Student: The target is the ribosomal silencing factor RsfS from a Clostridiales bacterium: MTTKQIAKTALNAVLDRKAADIALLRVTKLTTLADYYIICTGSSNTQLRAISDAVDEALSKKYGLEPKSVEGYRSASWILQDYGSVIVHIFKDDARQFYDLERLWADAQKLDVEAFLASTDAEEEDADA

The starting antibody Fv, numbered sequentially along each chain, is: VH: QVQLVQSGAEVKKPGASVKVSCKASGYTFTGYLINWVRQATGQGLEWMGGMNPNNGKTGYAQKFQGRVTMTTNTAISTAYMELSSLRSEDTAVYYCVRQPIPLYSSDGGGYLDPWGQGTLVTVSS VL: QSVLTQPPSASGTPGQRVTISCSGSSSNIGYTDVSWYQQLPGTAPKLLIYSDNKRASGVPDRFSGSKSGTSASLAIGGLQSEDEADYYCAAGDSSNFLLKVFGGGTRLTVL

Structure prediction before any mutation:
């Protein structure tokens, strides 16, 4: 599986659990530690855990992929779910407003989620150059 | 080198206010949180609050709600803590301290490093 | 009154191993990473241990941290006279994602 396939699968899972304010950032040129950040909001601790569980289940079922780590699952104010090249950030609104990762990564390319999910991808061939 | 340098000692009367400054150098100021922690003479450490210099958002300990204000001037990489309605039990050393924001992994960002040298605030009548 | 409970003092002789306990609850130590700080007399605290058991840069490997359930422990092996200091544990808290809670501190004396 590719990094883009991982990101698409995670995005579909957060959408299926009705996460709010979904942002997709490409950070490849800003850091060597990841390629994509997925940032979303849940309304309650219970929904944050449900979103996290859905991402975990979707990637496990489709690719046999387990997260390297999951931080903050128990308290569920900010869950950081690390798949190496893709990192999923699931926030309660107060924590999201406070940390403001999008402002911190203002130089990252913000991708359109719908277009990303629909893409079939000649751009992957160009990335190999 | 990463460094936090605080303003000098203050002597205040009860009911006054104090504003302590904390100048950062050696790192990207807006990429880390700033916390304020105080220590009364011979006592332990007490968290007062924290702030995100990137957007000015703050969170205060309940004990200090309504008396503390934390601000920054990002142009000069400086954080400020103002404590009003001072009482004798506010006599303490006040520390600013940096906190990482977790950016990409489970290494966590809950630790406090480095600490400023501290600012003694004495409240006496 | 500290949120995390530490013994108020500890002592040892040079070369001994000493441990300092830190007792909390499921809402703090059981929820978040533990960090440990050394405060030499007249100085600011200095980070020793973060993420439960990772040493900060420049900290000798005779310092180690561990966590089990709602308790954490700092161990100092090969005790030296310069280890005489106050030691504090810290954690977050589930009630407020910004909150830091500290132990009351342990004064270590090297005899």
């Amino acid at each position: 599986m590719t990094t883009k396939q991982i990101a698409k699968t995670a995005l579909n899972a957060v959408l299926d659990r009705k996460a709010a304010d979904i942002a997709l950032l490409r950070v490849t040129k800003l850091t060597t530690l990841a390629d994509y950040y997925i940032i979303c909001t849940g309304s309650s601790n219970t929904q944050l855990r449900a979103i996290s569980d859905a991402v975990d289940e979707a990637l496990s079922k489709k690719y046999g992929l387990e997260p390297k780590s999951v931080e903050g699952y128990r308290s569920a104010s900010w869950i950081l779910q690390d798949y190496g090249s893709v990192i999923v950030h699931i926030f309660k609104d107060d924590a999201r407003q406070f940390y403001d990762l999008e402002r911190l990564w203002a130089d990252a390319q913000k991708l359109d989620v719908e277009a990303f999910l629909a893409s079939t991808d000649a751009e992957e061939e160009d990335a190999d150059a | 080198q990463v460094q936090l340098v605080q303003s000098g000692a203050e002597v205040k009367k009860p009911g006054a206010s104090v504003k302590v400054s904390c100048k950062a150098s050696g790192y990207t100021f807006t990429g880390y949180l700033i916390n304020w922690v105080r220590q009364a003479t011979g006592q332990g450490l007490e968290w007062m609050g924290g702030m995100n210099p990137n957007n000015g958002k703050t969170g205060y300990a309940q004990k200090f709600q309504g008396r503390v204000t934390m601000t920054t001037n990002t142009a000069i990489s400086t954080a400020y803590m103002e404590l009003s309605s001072l009482r004798s039990e506010d006599t303490a050393v006040y520390y600013c301290v940096r906190q990482p924001i977790p950016l990409y992994s489970s290494d966590g960002g809950g630790y406090l490093d480095p600490w400023g040298q501290g600012t003694l605030v004495t409240v006496s009548s | 009154q500290s949120v995390l409970t530490q013994p108020p003092s500890a002592s040892g002789t040079p070369g001994q191993r000493v441990t300092i306990s830190c007792s909390g609850s499921s809402s703090n130590i059981g929820y978040t990473d533990v960090s440990w700080y050394q405060q030499l007399p007249g100085t600011a605290p200095k980070l020793l241990i973060y993420s439960d058991n990772k040493r900060a840069s420049g900290v000798p490997d005779r310092f180690s941290g561990s966590k089990s359930g709602t308790s954490a422990s700092l161990a100092i092996g090969g005790l030296q006279s310069e280890d005489e200091a106050d030691y504090y544990c810290a954690a977050g808290d589930s009630s407020n994602f910004l909150l830091k809670v500290f132990g009351g501190g342990t004064r270590l004396t090297v005899l």

All structures and binding effects here are model predictions, so experiments might show something different.

In the first trial, would VL F97Y+L98P tighten or loosen the grip on the target?

Tutor: Loosen it greatly, the model predicts. In CDR-L3, Phe97 rests against target Asp94, Ala95, Phe98 and Tyr99, and Leu98 against target Phe98. After the edits, neither position can be placed reliably. An added hydroxyl or a loop-stiffening proline may upset this largely nonpolar fit.

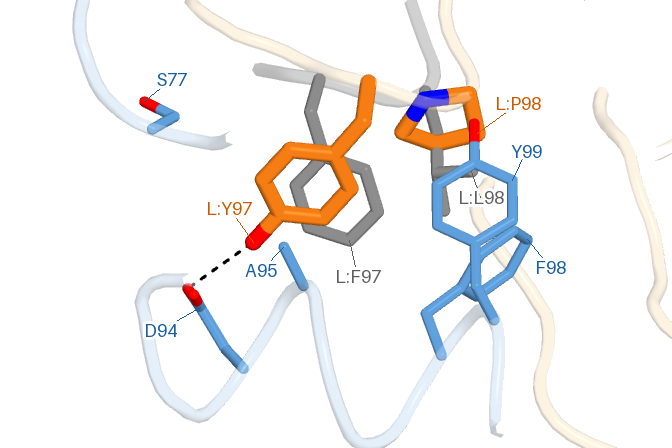
VL F97Y+L98P near target Asp94, Ala95, Phe98 and Tyr99, with old side chains gray, new ones orange and target residues blue. Each close-up shows one of several predicted models, with close polar atoms joined by dashes; some don't hold up in repeat predictions, and the text doesn't count them.

Student: Does VH G31N + VL G30N sacrifice binding strength?

Tutor: No, predicted strength improves, and this becomes the parent. VL Asn30 hydrogen-bonds to target Arg74 through its side chain, where glycine used its backbone. VH position 31 only brushes target Leu104 either way, while VH Tyr104 gains contact with target Tyr37. Neither edit can be credited alone.

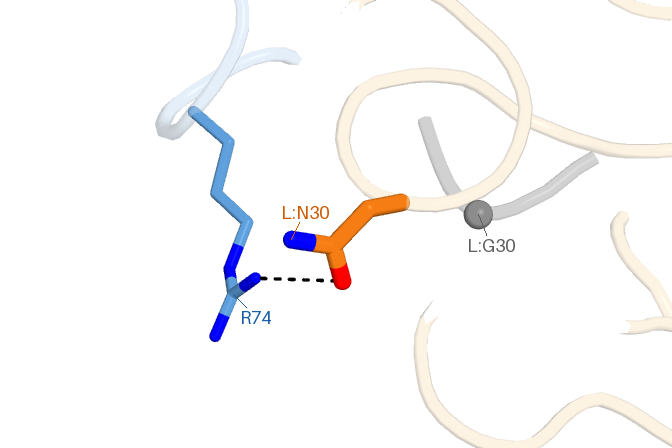
VL G30N beside target Arg74.

Student: Give me a call on VL Y31D: keep, cut, or indifferent?

Tutor: Keep; predicted binding improves, so it joins the parent. Both residues lie against target Arg74 and Ser75, but a small acid plausibly suits the positive arginine better. Elsewhere, VH Leu33, VH Ile101 and VL Ser94 gain contacts with target Tyr99, Trp78 and Ser75, respectively.

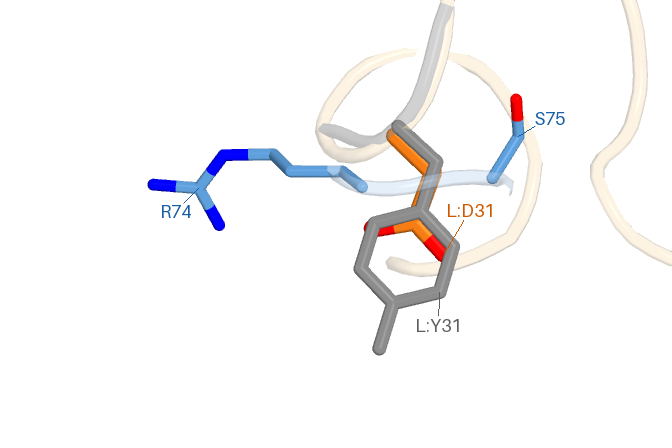
VL Y31D beside target Arg74 and Ser75.

Student: Would VH N55I + VL S94H tighten or loosen the grip?

Tutor: Loosen it, by prediction. In CDR-H2, Asn55 hydrogen-bonds to the backbone of target Gln97 and Phe98. Isoleucine's side chain cannot, and leans on target Tyr99, Asp100 and Arg103 instead. Neighboring VH Asn52 and Asn54 lose hydrogen bonds too, and VL His94 only skims target Ser75. The disrupted polar network is a likely cause.

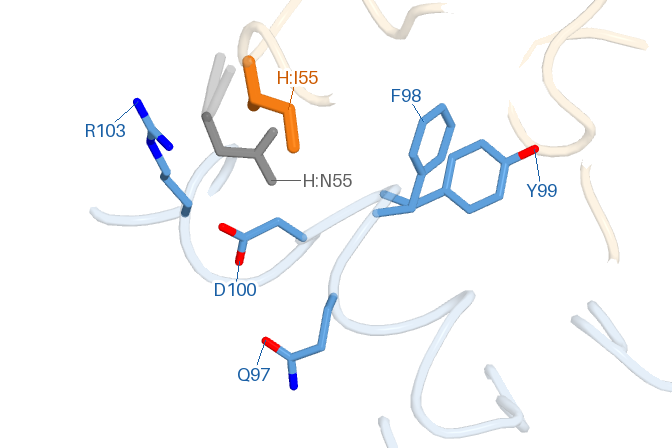
VH N55I with target Gln97, Phe98, Tyr99, Asp100 and Arg103.

Student: Does VL T32R cost binding strength?

Tutor: Yes, predicted strength drops. Threonine hardly reaches target Ser75, whereas arginine forms a salt bridge with target Glu71 and a hydrogen bond to the Trp78 backbone. However, VH Ile101 loses its hold on target Trp78 and Tyr99. The new polar bonds may not repay that lost packing.

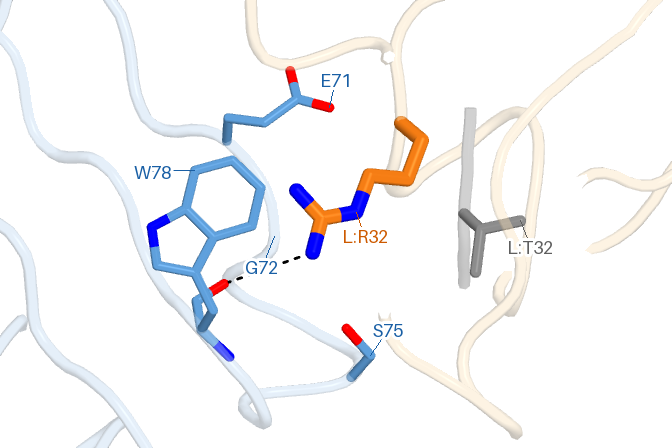
VL T32R with target Glu71, Gly72, Ser75 and Trp78.

Student: Keep, cut, or indifferent on VH L103E + VL T32G?

Tutor: Cut; predicted binding worsens sharply. In CDR-H3, Leu103 sits against target Trp105 and makes a backbone hydrogen bond to target Tyr37. Glutamate hydrogen-bonds to both, but placing a charge among aromatic rings may be costly. VH Tyr104 also loses target Leu33 and Ile87, and VL Gly32 makes no lasting contact.

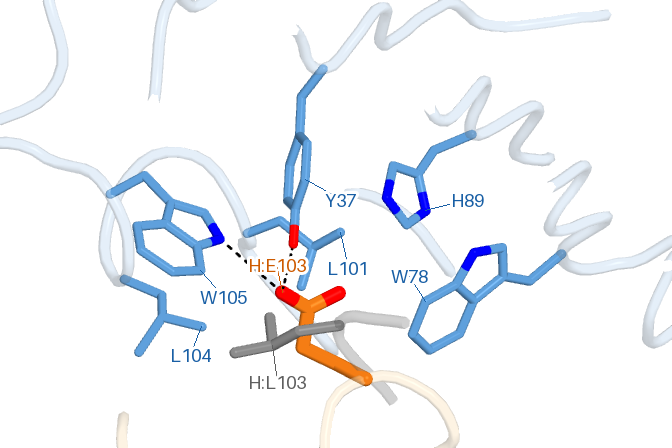
VH L103E near target Tyr37, Leu101, Leu104 and Trp105.

Student: Would VH I101F+L103I tighten or loosen the grip?

Tutor: The model expects it to loosen. Phe101 keeps target Tyr99 and Leu104 but loses Trp78. Ile103 trades target Tyr37 and Trp105 for Leu101, and VH Ser105 loses hydrogen bonds to target Ser69 and Asp82. Both replacements are hydrophobic, so shape probably matters here too.

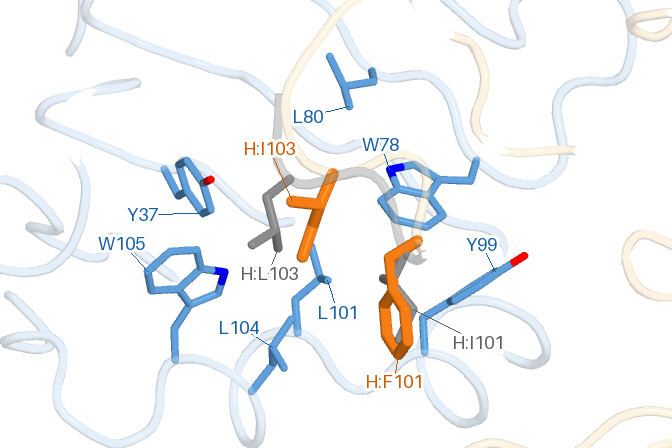
VH I101F+L103I near target Tyr37, Trp78, Tyr99, Leu101 and Trp105.

Student: Does VL N30G+F97P sacrifice strength?

Tutor: Yes, a great deal of predicted strength. Pro97 retains target Ala95 and Tyr99 but gives up Asp94 and Phe98. Asn30 only grazes target Arg74 in this parent, and glycine has no stable contact. VH Ile101 and VL Asp31 lose contacts as well. Removing the aromatic ring is the likelier cause, though it isn't isolated.

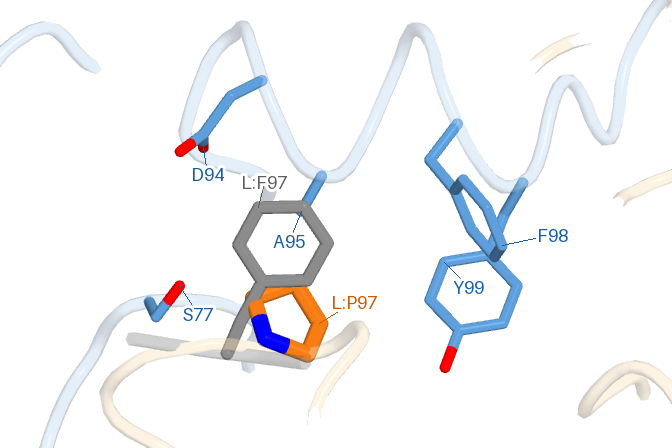
VL F97P near target Asp94, Ala95, Phe98 and Tyr99.

Student: What's your call on VH N54S + VL D31Y?

Tutor: Cut; computed binding is far worse. VH Ser54 keeps the backbone hydrogen bond to target Arg103 but no longer nestles against it. VL Tyr31 touches target Arg74 and loses Ser75. Reversing the earlier favorable edit probably contributes, and the shorter serine may add to the loss.

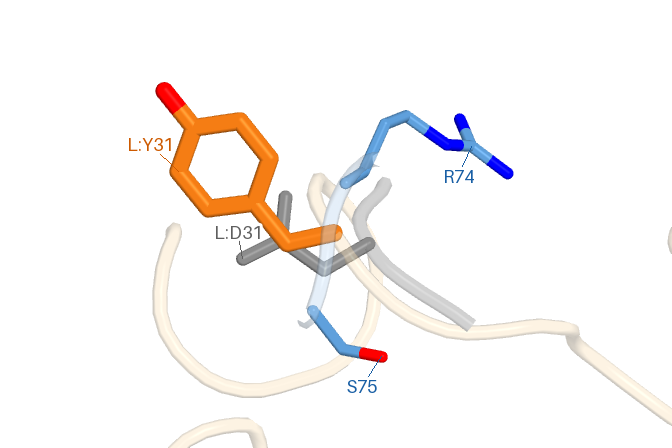
VL D31Y beside target Arg74 and Ser75.

Student: Would VH L103T tighten or loosen the grip?

Tutor: Neither, likely, as predicted binding is about level. Threonine stays against target Trp105, though the backbone hydrogen bond to target Tyr37 goes. That bond seems dispensable, and a smaller uncharged residue can serve. The parent keeps leucine.

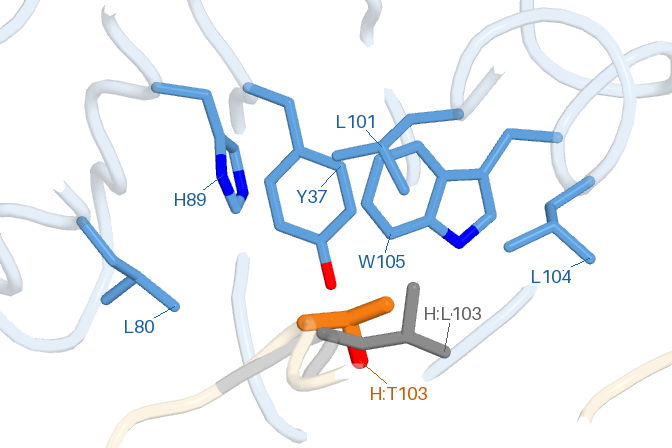
VH L103T near target Tyr37, Leu101 and Trp105.

Student: Does VH Y104S+G109F give up strength?

Tutor: No, predicted strength improves, making this the parent. Tyr104 hydrogen-bonds to target Thr31 and lies against target Leu33, Tyr37 and Ile87, while serine makes only glancing contacts. Phe109 reaches target Glu71, Trp78 and Leu80, where glycine had no stable contact. VH Ser105 also gains a backbone hydrogen bond to target Asp82. Either added packing or relief from a bulky tyrosine could explain the gain.

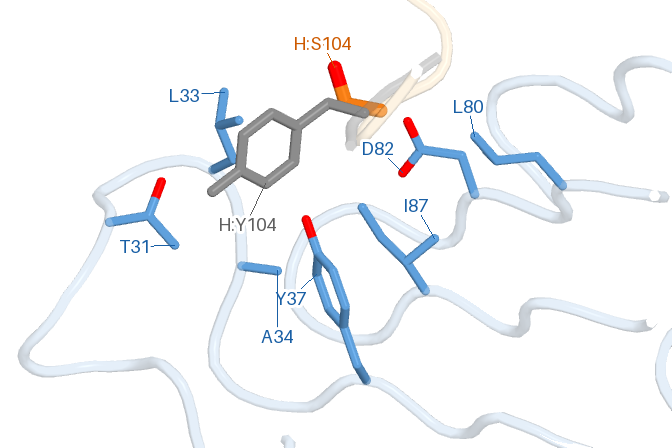
VH Y104S near target Thr31, Leu33, Tyr37, Asp82 and Ile87.

Student: Keep, cut, or indifferent on VH N54H + VL F97P?

Tutor: Cut; predicted binding falls steeply. VH His54 still hydrogen-bonds to target Arg103, but VL Pro97 holds only target Ala95, and VH Ile101 loses target Trp78. Every replacement of VL Phe97 so far accompanies a large drop, which implicates it, although always alongside another edit.

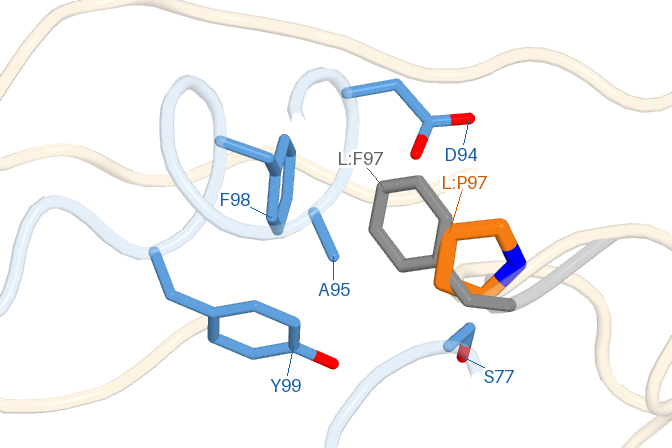
VL F97P with target Asp94, Ala95, Phe98 and Tyr99.

Student: Would VH L33G+N52G tighten or loosen the grip?

Tutor: Loosen it, according to the model. Leu33 covers target Phe98 and Tyr99, and Asn52 hydrogen-bonds to their backbone. The glycines leave only a faint touch on target Phe98. VH Pro53 picks up target Tyr99, apparently too little to compensate.

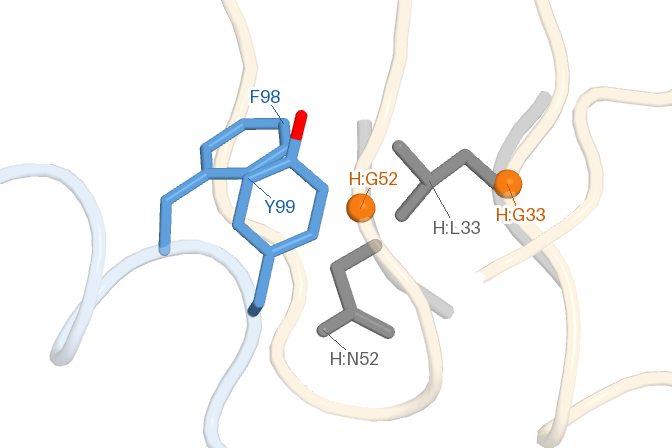
VH L33G+N52G beside target Phe98 and Tyr99.

Student: Does VL T32S sacrifice strength?

Tutor: No, predicted strength is preserved. Both small hydroxyl residues just graze target Ser75, so threonine's extra methyl seems to matter little. The parent stays unchanged.

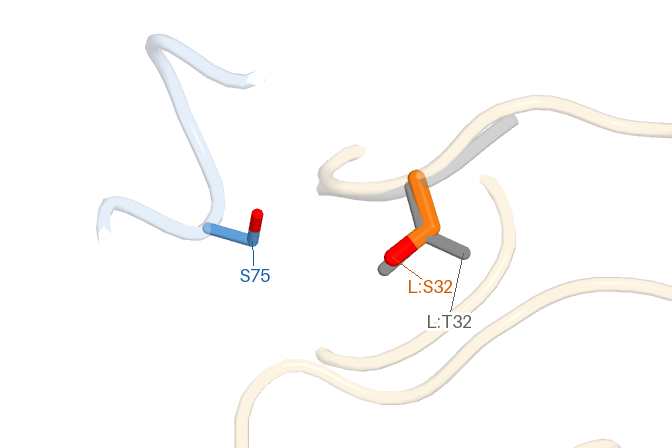
VL T32S beside target Ser75.

Student: Give me a call on VH P102D+F109S.

Tutor: Cut; predicted binding worsens. Pro102 rests on target Trp78, whereas aspartate only brushes target Leu80. Ser109 gives up phenylalanine's contacts with target Glu71, Trp78 and Leu80. Two nonpolar partners leave the tryptophan together, and losing proline may also relax the loop.

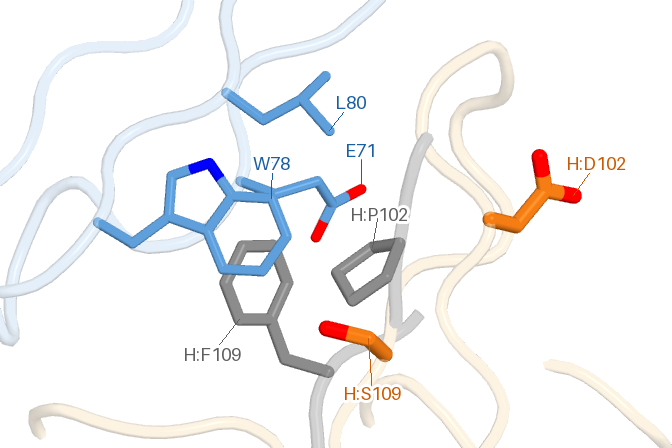
VH P102D+F109S near target Glu71, Trp78 and Leu80.

Student: Would VH S104G+F109G tighten or loosen the grip?

Tutor: Neither, likely; the prediction hardly moves, and the parent stands. Gly104 touches the target lightly, much like serine, while Gly109 retains only a trace of contact with target Glu71. Phe109 therefore looks dispensable in this pairing. That suggests the earlier gain owes much to removing VH Tyr104, and the preceding loss to VH P102D, though neither is tested alone.

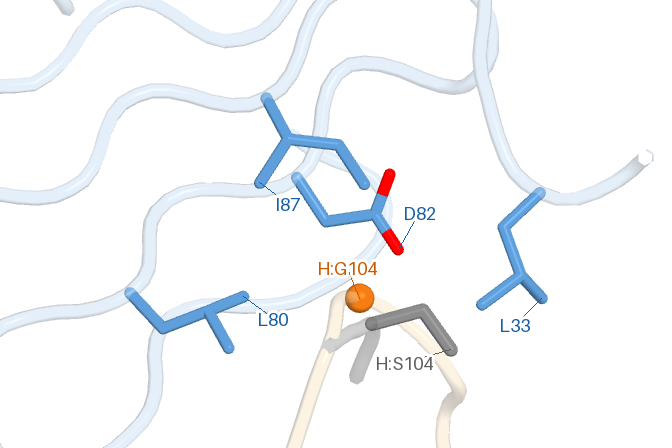
VH S104G near target Leu33, Leu80, Asp82 and Ile87.

Student: Does VH S105A cost strength?

Tutor: Yes, predicted strength is sacrificed. Serine's hydroxyl hydrogen-bonds to target Ser69 and Asp82. Alanine keeps the backbone bond and packing with target Asp82 but loses both side-chain bonds. Since only the hydroxyl is removed, those bonds probably matter.

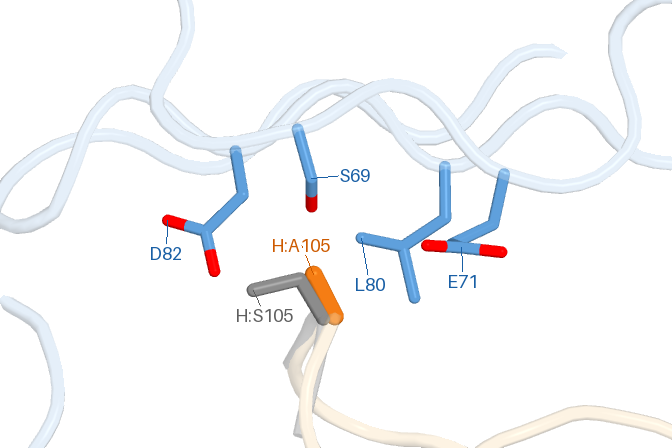
VH S105A near target Ser69, Glu71, Leu80 and Asp82.

Student: Which design comes out best overall?

Tutor: The one carrying VH G31N+Y104S+G109F and VL G30N+Y31D. It is predicted to bind far better than the start, with a confidently modelled interface.

Its sequence is: VH: QVQLVQSGAEVKKPGASVKVSCKASGYTFTNYLINWVRQATGQGLEWMGGMNPNNGKTGYAQKFQGRVTMTTNTAISTAYMELSSLRSEDTAVYYCVRQPIPLSSSDGFGYLDPWGQGTLVTVSS VL: QSVLTQPPSASGTPGQRVTISCSGSSSNINDTDVSWYQQLPGTAPKLLIYSDNKRASGVPDRFSGSKSGTSASLAIGGLQSEDEADYYCAAGDSSNFLLKVFGGGTRLTVL

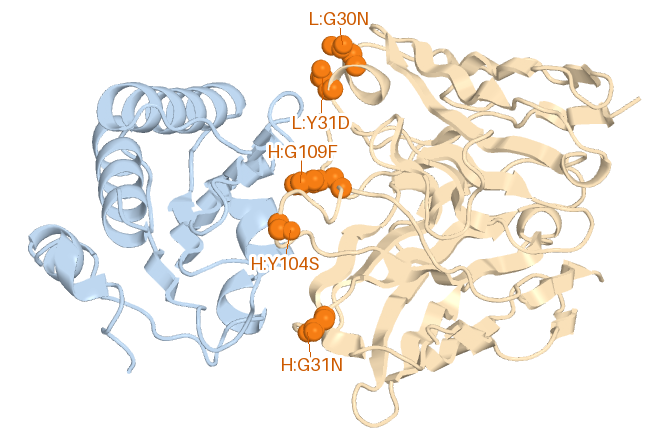
The final complex, with the target pale blue, the binder pale orange and side chains that differ from the start as orange spheres.

Student: What does this target want from a binder?

Tutor: The predictions favor nonpolar cover for the helix bearing target Phe98 and Tyr99, supplied by VL Phe97, VL Leu98 and VH Leu33. Beside it, they favor asparagines at VH 52 and 55 to bond with the target's backbone, and at VH 54 to meet target Arg103.

In CDR-H3, they favor Ile101 and Pro102 against target Trp78, and leucine or threonine at VH 103 against target Trp105. A small residue suits VH 104, and VH 105 does best with its hydroxyl for target Ser69 and Asp82. Phenylalanine at VH 109 appears optional. In CDR-L1, they favor Asp31 near target Arg74, followed by threonine or serine.

They argue against replacing VL Phe97, stripping side chains from VH 33 and 52, or putting acids at VH 102 or 103, although that evidence comes from paired edits. They also disfavor arginine at VL 32, whose salt bridge comes with lost packing elsewhere.